Engineer: What surface of the target does the binder cover?

Analyst: The target is a STAS/SEC14 domain-containing protein from Pseudomonadota. The binder, a nanobody, covers a largely acidic strand and short helix near the N-terminus, plus a helix and loop near the C-terminus. Every structure and outcome here is computed, with no affinity measured.

Engineer: Here are the sequences, numbered sequentially along each chain rather than by an antibody scheme.

Target: MSATFSIDTEPELDLVRITMAGLFTSEDIKAFYEARDAAHARLTCRRNWHLTINDLRGMKIQPQESVVRFQQMLGAPEYRSRRLAFVIGRTLARSQLQRALSERGPDTRCFDSVAEAEAWLFQGAIMGSLRAAG

Starting nanobody, our first reference: EVQLVESGGGLVQAGESLRLSCAASGSLSSFARAGWYRQPPGKQREGVAAIFRSGLELYAESVKGRFAISKANAKNTVYLQMNSLRPEDTAVYYCKVRTDTGSYWGQGTQVTVSS

What about A50W with L58A? In CDR2, binder Ala50 grazes target Met127, and Leu58 rests on target Phe122 and Ala125.

Analyst: The design scores about level with the reference, which stays. The pose shifts: Trp50 meets target Glu12 and Leu13, and Ala58 meets Leu130, while binder Tyr37 loses its hydrogen bond to Glu12. Gains and losses may cancel.

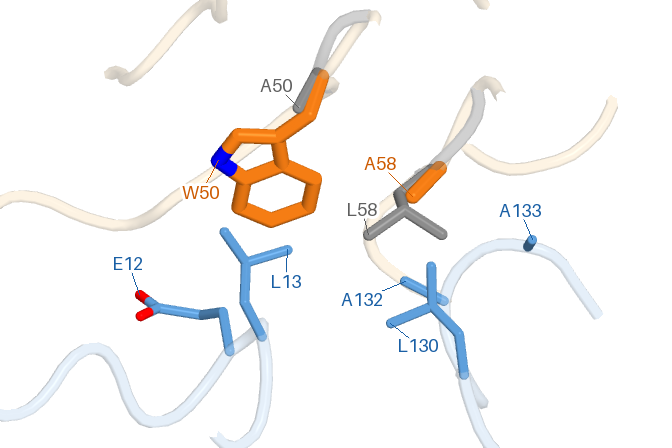
A50W and L58A near target Glu12, Leu13 and Leu130, with the old binder laid onto the new pose, old side chains gray, new ones orange and target residues blue. Each close-up shows one of several predicted models, with close polar atoms joined by dashes; a bond that most other predictions lack is treated as absent in the text.

Engineer: And A32L, R53Q and Y59M? Binder Ala32 in CDR1 and Arg53 in CDR2 have no steady contact, while Tyr59 hydrogen-bonds to target Met127, backbone to backbone.

Analyst: Together they are predicted to strengthen binding, making this the reference. Leu32 reaches target Val114, Gln53 touches Ala115, and Met59 keeps the backbone bond. Covering more of the helix plausibly helps, though no single change can take the credit.

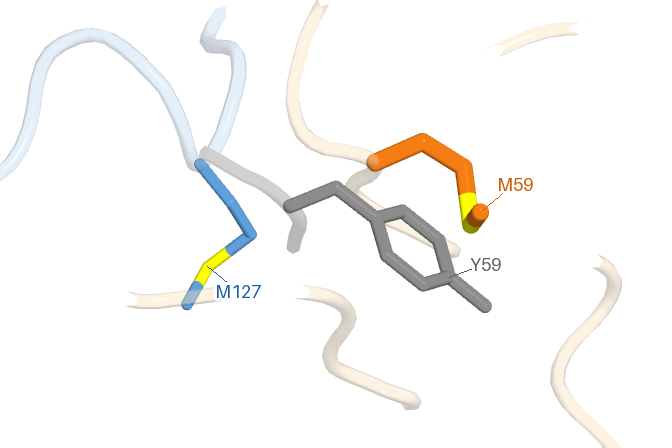
Y59M beside target Met127.

Engineer: What about F52V, L56N and L58F? Binder Phe52 lies against target Glu118 and Phe122, Leu56 against Phe122, and Leu58 now against Ala125 and Met127.

Analyst: They are computed to be strongly unfavorable. No reliable pose emerges, so the contacts offer no explanation. Shrinking one hydrophobic side chain and making another polar may uncover target Phe122.

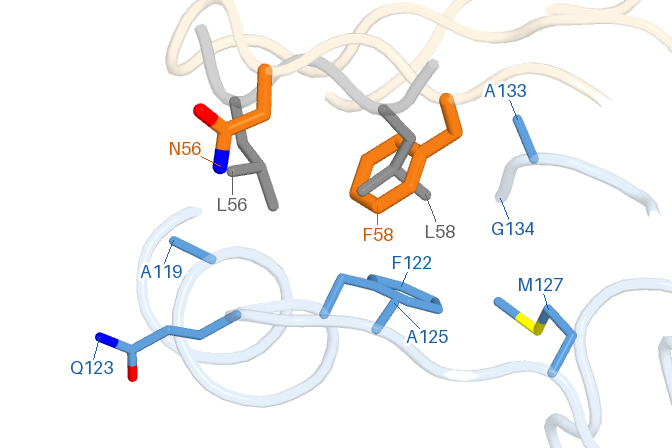
L56N and L58F near target Phe122, Ala125 and Met127.

Engineer: And F52I, K96N and R98K? Besides Phe52 on the target helix, these involve CDR3, where Lys96 forms a salt bridge with target Glu12, and Arg98 with Asp8 and Glu10.

Analyst: That design scores far below the reference, in a shifted pose. Ile52 keeps both helix partners, but Asn96 has no steady contact and Lys98 bridges only to Asp8. Lost charge pairing is a plausible cause, although the changes aren't separated.

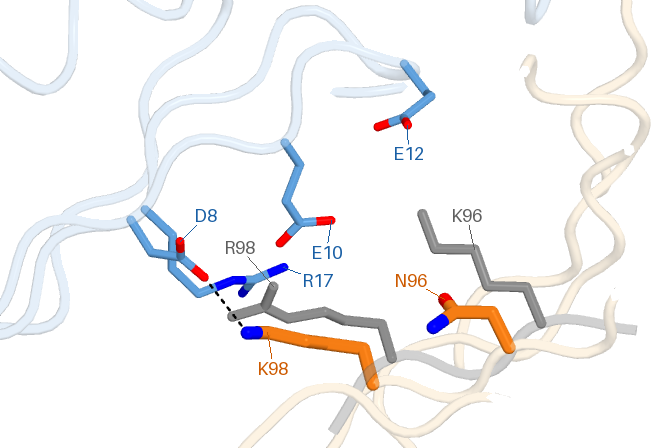
K96N and R98K near target Asp8, Glu10, Glu12 and Arg17.

Engineer: How do L32P, F52L and L56I fare? Binder Leu32 touches target Val114, while Phe52 and Leu56 share target Phe122.

Analyst: They are predicted to weaken binding greatly, and the binder cannot be placed with confidence. Proline might distort CDR1, or the reshaped CDR2 side chains might fit poorly; both are guesses.

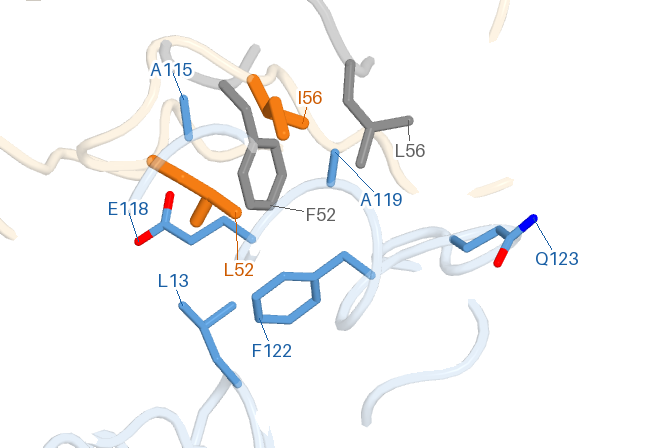
F52L and L56I near target Glu118, Ala119 and Phe122.

Engineer: What about R98H alone? Binder Arg98 pairs with target Asp8 and Glu10, close to the like-charged Arg17.

Analyst: It scores far below the reference. His98 hydrogen-bonds to Arg17, but both salt bridges go, the pose shifts, and binder Met59 loses its backbone bond. Histidine is shorter and mostly neutral, so it probably cannot hold the two acids as arginine does.

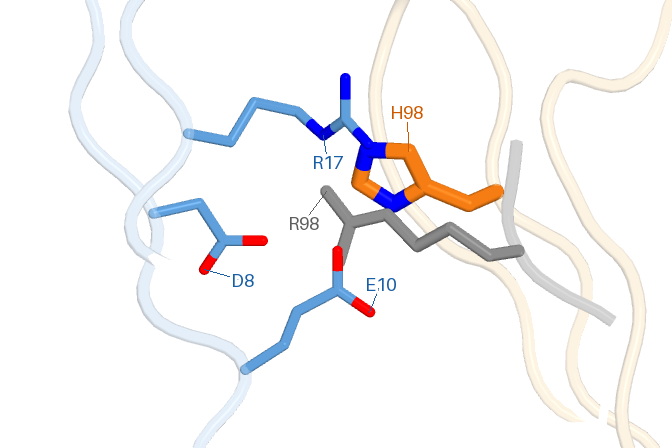
R98H near target Asp8, Glu10 and Arg17.

Engineer: And L58I with D100E? Binder Leu58 sits against target Ala125 and Met127, and Asp100 in CDR3 has no steady partner.

Analyst: The pair is computed to be favorable and becomes the reference. Ile58 keeps the same partners, while the longer Glu100 forms a salt bridge with target Arg57, near the like-charged Asp55. Either the bridge or isoleucine's shape could be responsible.

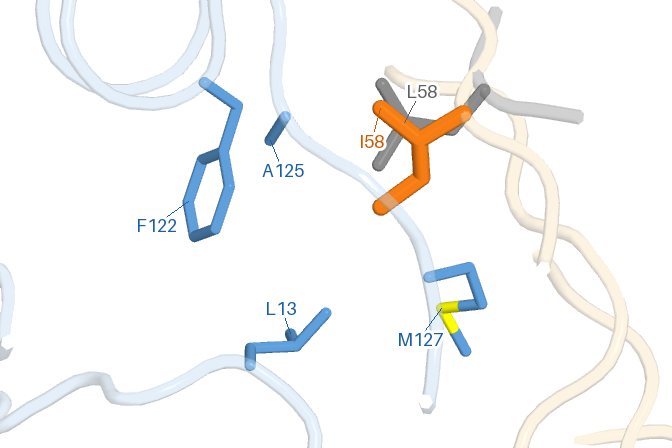
L58I near target Phe122, Ala125 and Met127.

Engineer: What about L56I with I58L? Binder Leu56 contacts target Phe122, and Ile58 contacts Ala125 and Met127.

Analyst: This scores below the reference. Ile56 adds target Ala119, Leu58 trades Met127 for Phe122, and binder Gln53 loses Ala115. Only the branching differs, which suggests that shape matters here as well as hydrophobicity.

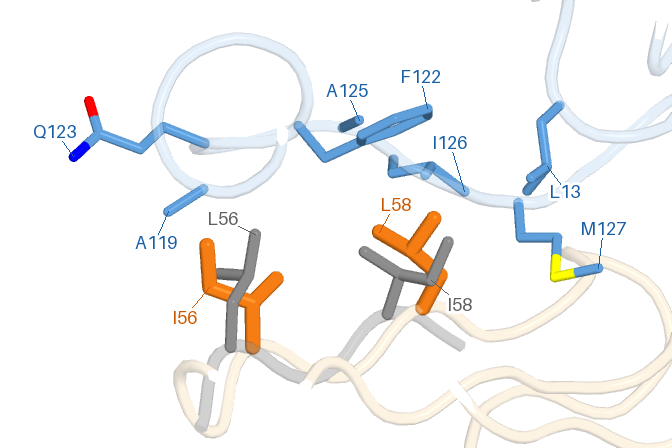
L56I and I58L near target Ala119, Phe122, Ala125 and Met127.

Engineer: And R33W? In CDR1, binder Arg33 bridges target Glu10 and Glu118 and leans on Leu13, with Arg17 nearby.

Analyst: It is predicted to weaken binding sharply. Trp33 still touches Leu13 and hydrogen-bonds to Glu10, but both bridges vanish, as does one between binder Lys96 and Glu10. A neutral ring probably leaves these clustered acids poorly compensated.

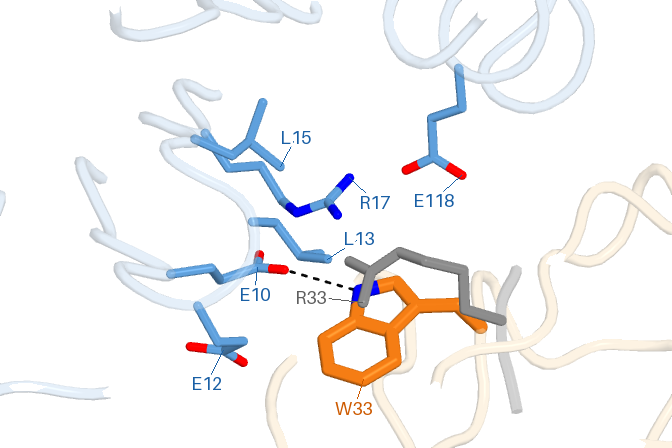
R33W near target Glu10, Leu13 and Glu118.

Engineer: What does E100D do? Binder Glu100 pairs with target Arg57, near Asp55.

Analyst: It scores about the same, so the reference keeps Glu100. Asp100 has no steady contact, implying that the bridge adds little, perhaps because Asp55 offsets it. This design also isolates L58I, pointing to it as the main source of that pair's gain.

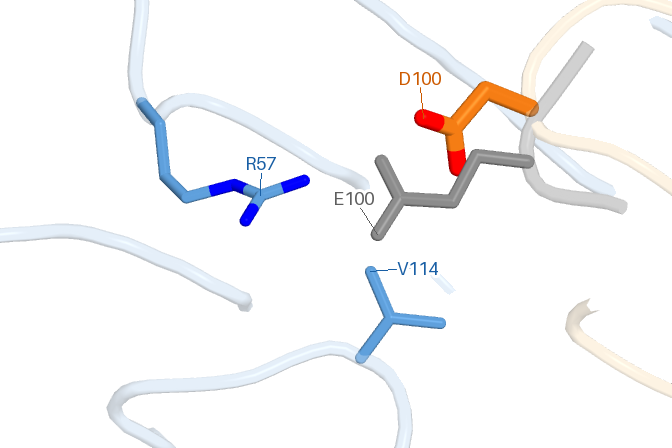
E100D near target Arg57 and Val114.

Engineer: How about R33K with I58F? Binder Arg33 spans target Glu10 and Glu118, and Ile58 lies against Ala125 and Met127.

Analyst: The combination is computed to be highly unfavorable, with no dependable pose. Lysine keeps the charge but lacks arginine's broad hydrogen-bonding group, and phenylalanine may be too bulky. Either could be at fault.

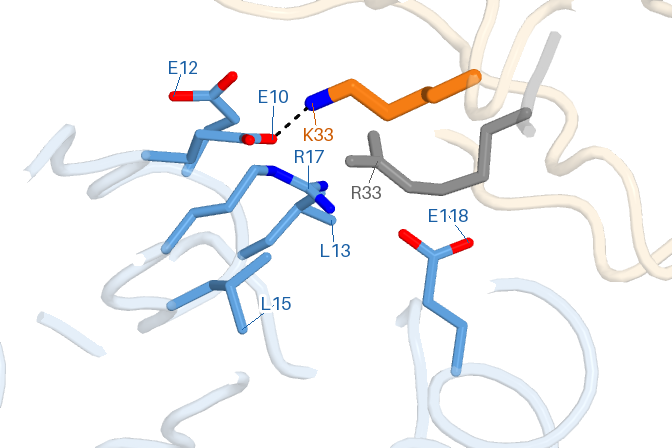
R33K near target Glu10, Leu13 and Glu118.

Engineer: And S54L? In CDR2, binder Ser54 only brushes target Ala119.

Analyst: This change is predicted to strengthen binding and joins the reference. Leu54 settles against target Ala115 and Glu116. The larger nonpolar side chain likely buries helix surface that serine leaves open.

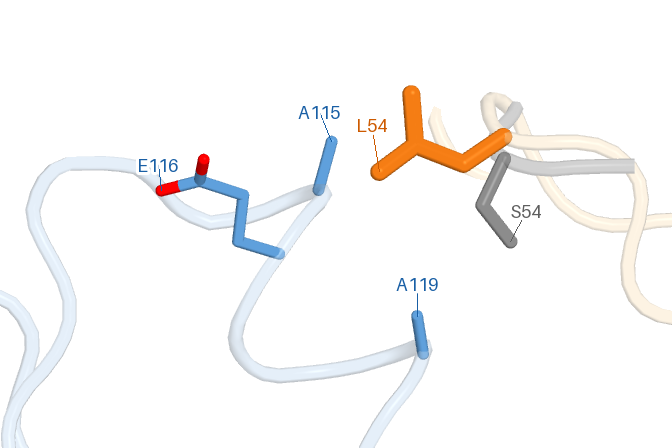
S54L near target Ala115, Glu116 and Ala119.

Engineer: What about Q53T next door? Binder Gln53 rests on target Ala115.

Analyst: It scores below the reference. Thr53 hardly reaches Ala115, so the shorter, branched side chain probably covers the helix less well.

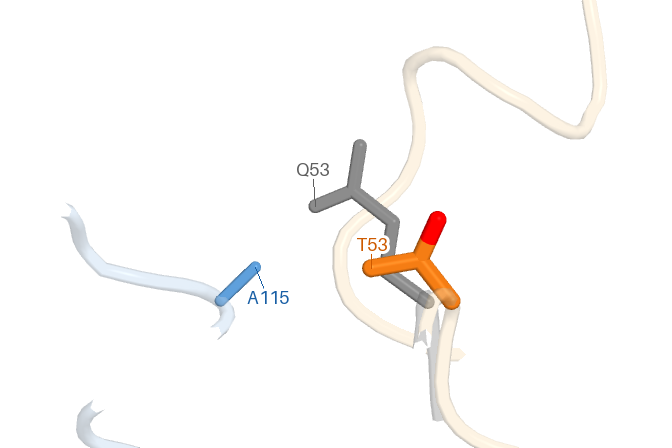
Q53T beside target Ala115.

Engineer: And G102Q? Binder Gly102 in CDR3 makes no steady contact with the target.

Analyst: Predicted binding is essentially unchanged, and the reference stands. Gln102 finds no partner either. Binder Arg98 loses its bridge to target Glu10 without evident cost, so that particular bridge may be dispensable.

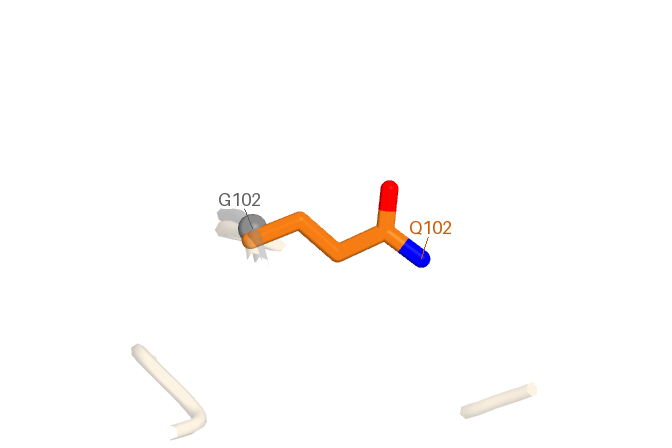
G102Q, with no target residue close enough to be drawn.

Engineer: What about L32Y with I58G? Binder Leu32 covers target Val114, and Ile58 covers Ala125 and Met127.

Analyst: The design falls far below the reference. Tyr32 still meets Val114, but Gly58 has no steady contact, and both framework Tyr37 and Met59 of the binder let go of Met127. Removing the side chain at 58 may loosen the hold on that loop, though tyrosine could contribute.

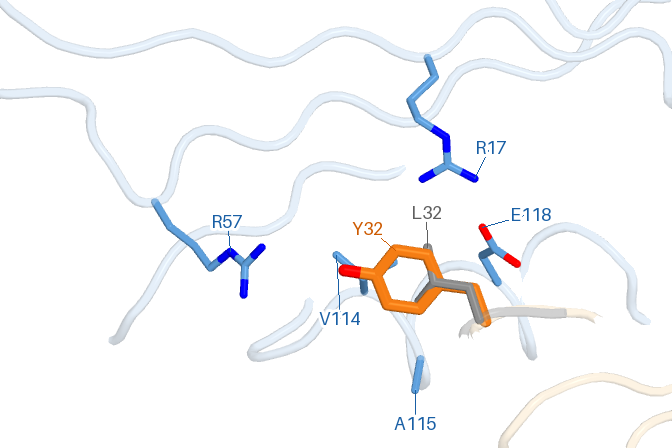
L32Y near target Val114, Ala115 and Glu118.

Engineer: And A50Y, L56W and E100M? Binder Ala50 now touches target Met127, Leu56 touches Phe122, and Glu100 pairs with Arg57.

Analyst: They are computed to be very unfavorable. In a shifted pose, Tyr50 hydrogen-bonds to target Glu12, Trp56 meets Ala119 instead of Phe122, and Met100 meets Val114. The backbone bond to Met127 goes. The two rings may displace CDR2, but bulk at 50 alone is a doubtful explanation, since tryptophan there is tolerated alongside Ala58.

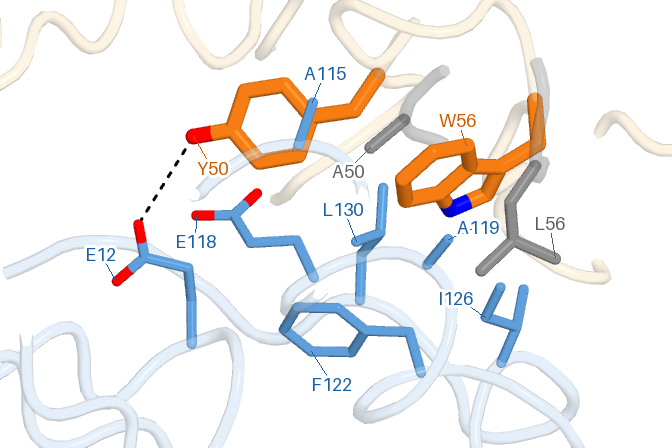
A50Y and L56W near target Glu12, Ala119 and Phe122.

Engineer: How do R33K and L54F fare? Binder Arg33 bridges target Glu10 and Glu118, and Leu54 lies on Ala115 and Glu116.

Analyst: They are predicted to weaken binding severely, leaving the pose uncertain. Both designs with Lys33 behave this way, which casts suspicion on lysine, but each carries a second change.

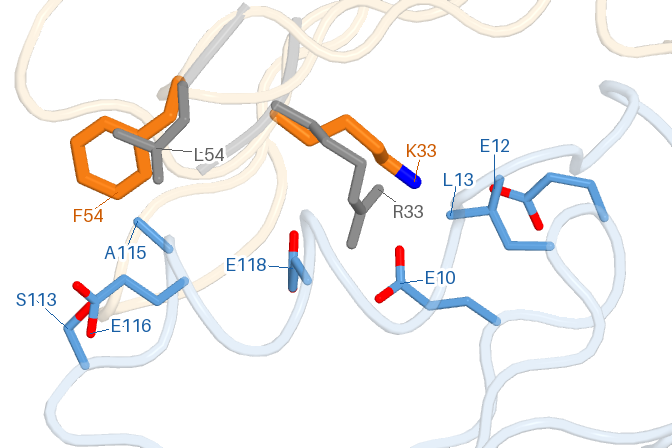
R33K and L54F near target Glu10, Ala115, Glu116 and Glu118, with the variant laid onto the earlier design's pose.

Engineer: And F52W with R98H? Binder Phe52 contacts target Glu118 and Phe122, and Arg98 bridges Asp8 and Glu10.

Analyst: This scores far below the reference. Trp52 keeps its partners and adds target Leu13 and a hydrogen bond to Glu118, while His98 only skims Glu10. R98H is strongly unfavorable by itself, so it could explain the drop, leaving tryptophan's effect unknown.

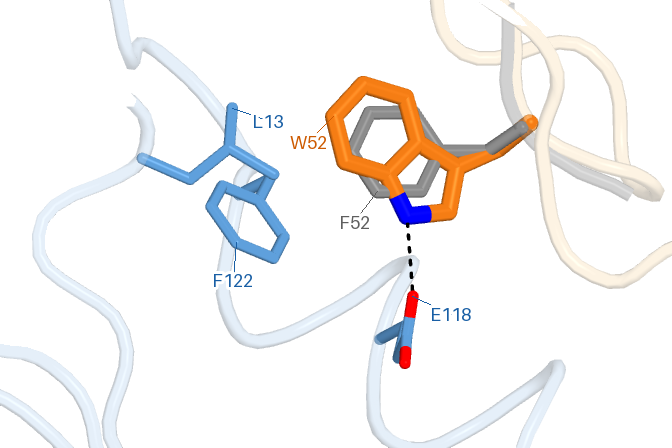
F52W near target Leu13, Glu118 and Phe122.

Engineer: Which design comes out best overall?

Analyst: The one carrying A32L, R53Q, S54L, L58I, Y59M and D100E. It scores far above the start, with a confidently predicted interface.

Its sequence: EVQLVESGGGLVQAGESLRLSCAASGSLSSFLRAGWYRQPPGKQREGVAAIFQLGLEIMAESVKGRFAISKANAKNTVYLQMNSLRPEDTAVYYCKVRTETGSYWGQGTQVTVSS

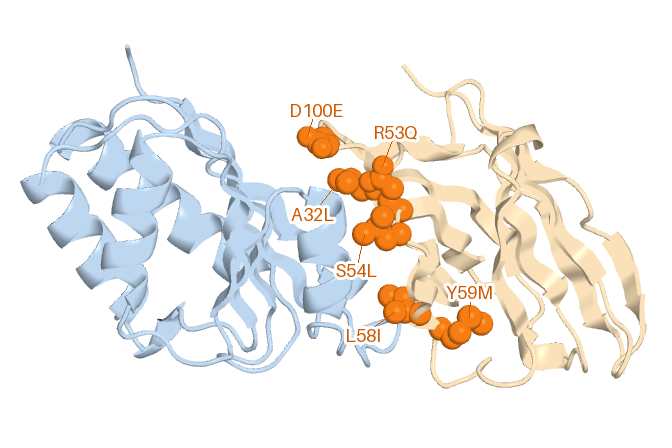
The final complex, with the target pale blue, the binder pale orange and side chains that differ from the start as orange spheres.

Engineer: So what does this target want from a binder?

Analyst: The predictions favor positive charge facing its acids: binder Arg33 against target Glu10 and Glu118, Arg98 against Asp8 and Glu10, and Lys96 against Glu10 and Glu12. Single changes support both arginines, while the evidence for Lys96 is less direct.

They also favor close, mostly nonpolar coverage of the C-terminal helix: binder Leu32 on target Val114, the long Gln53 and Leu54 around Ala115, and Phe52 and Leu56 on Phe122. The following loop suits a branched, hydrophobic Ile58, with binder Ala50, Tyr37 and the backbone of Met59 holding target Met127. Binder positions 100 and 102 appear more tolerant.

The predictions argue against replacing either arginine or shortening Gln53. Combined changes that disturb binder positions 52, 56 and 58 are mostly unfavorable too, and added contacts seldom seem to make up for losing the charge pairs or the hold on target Met127.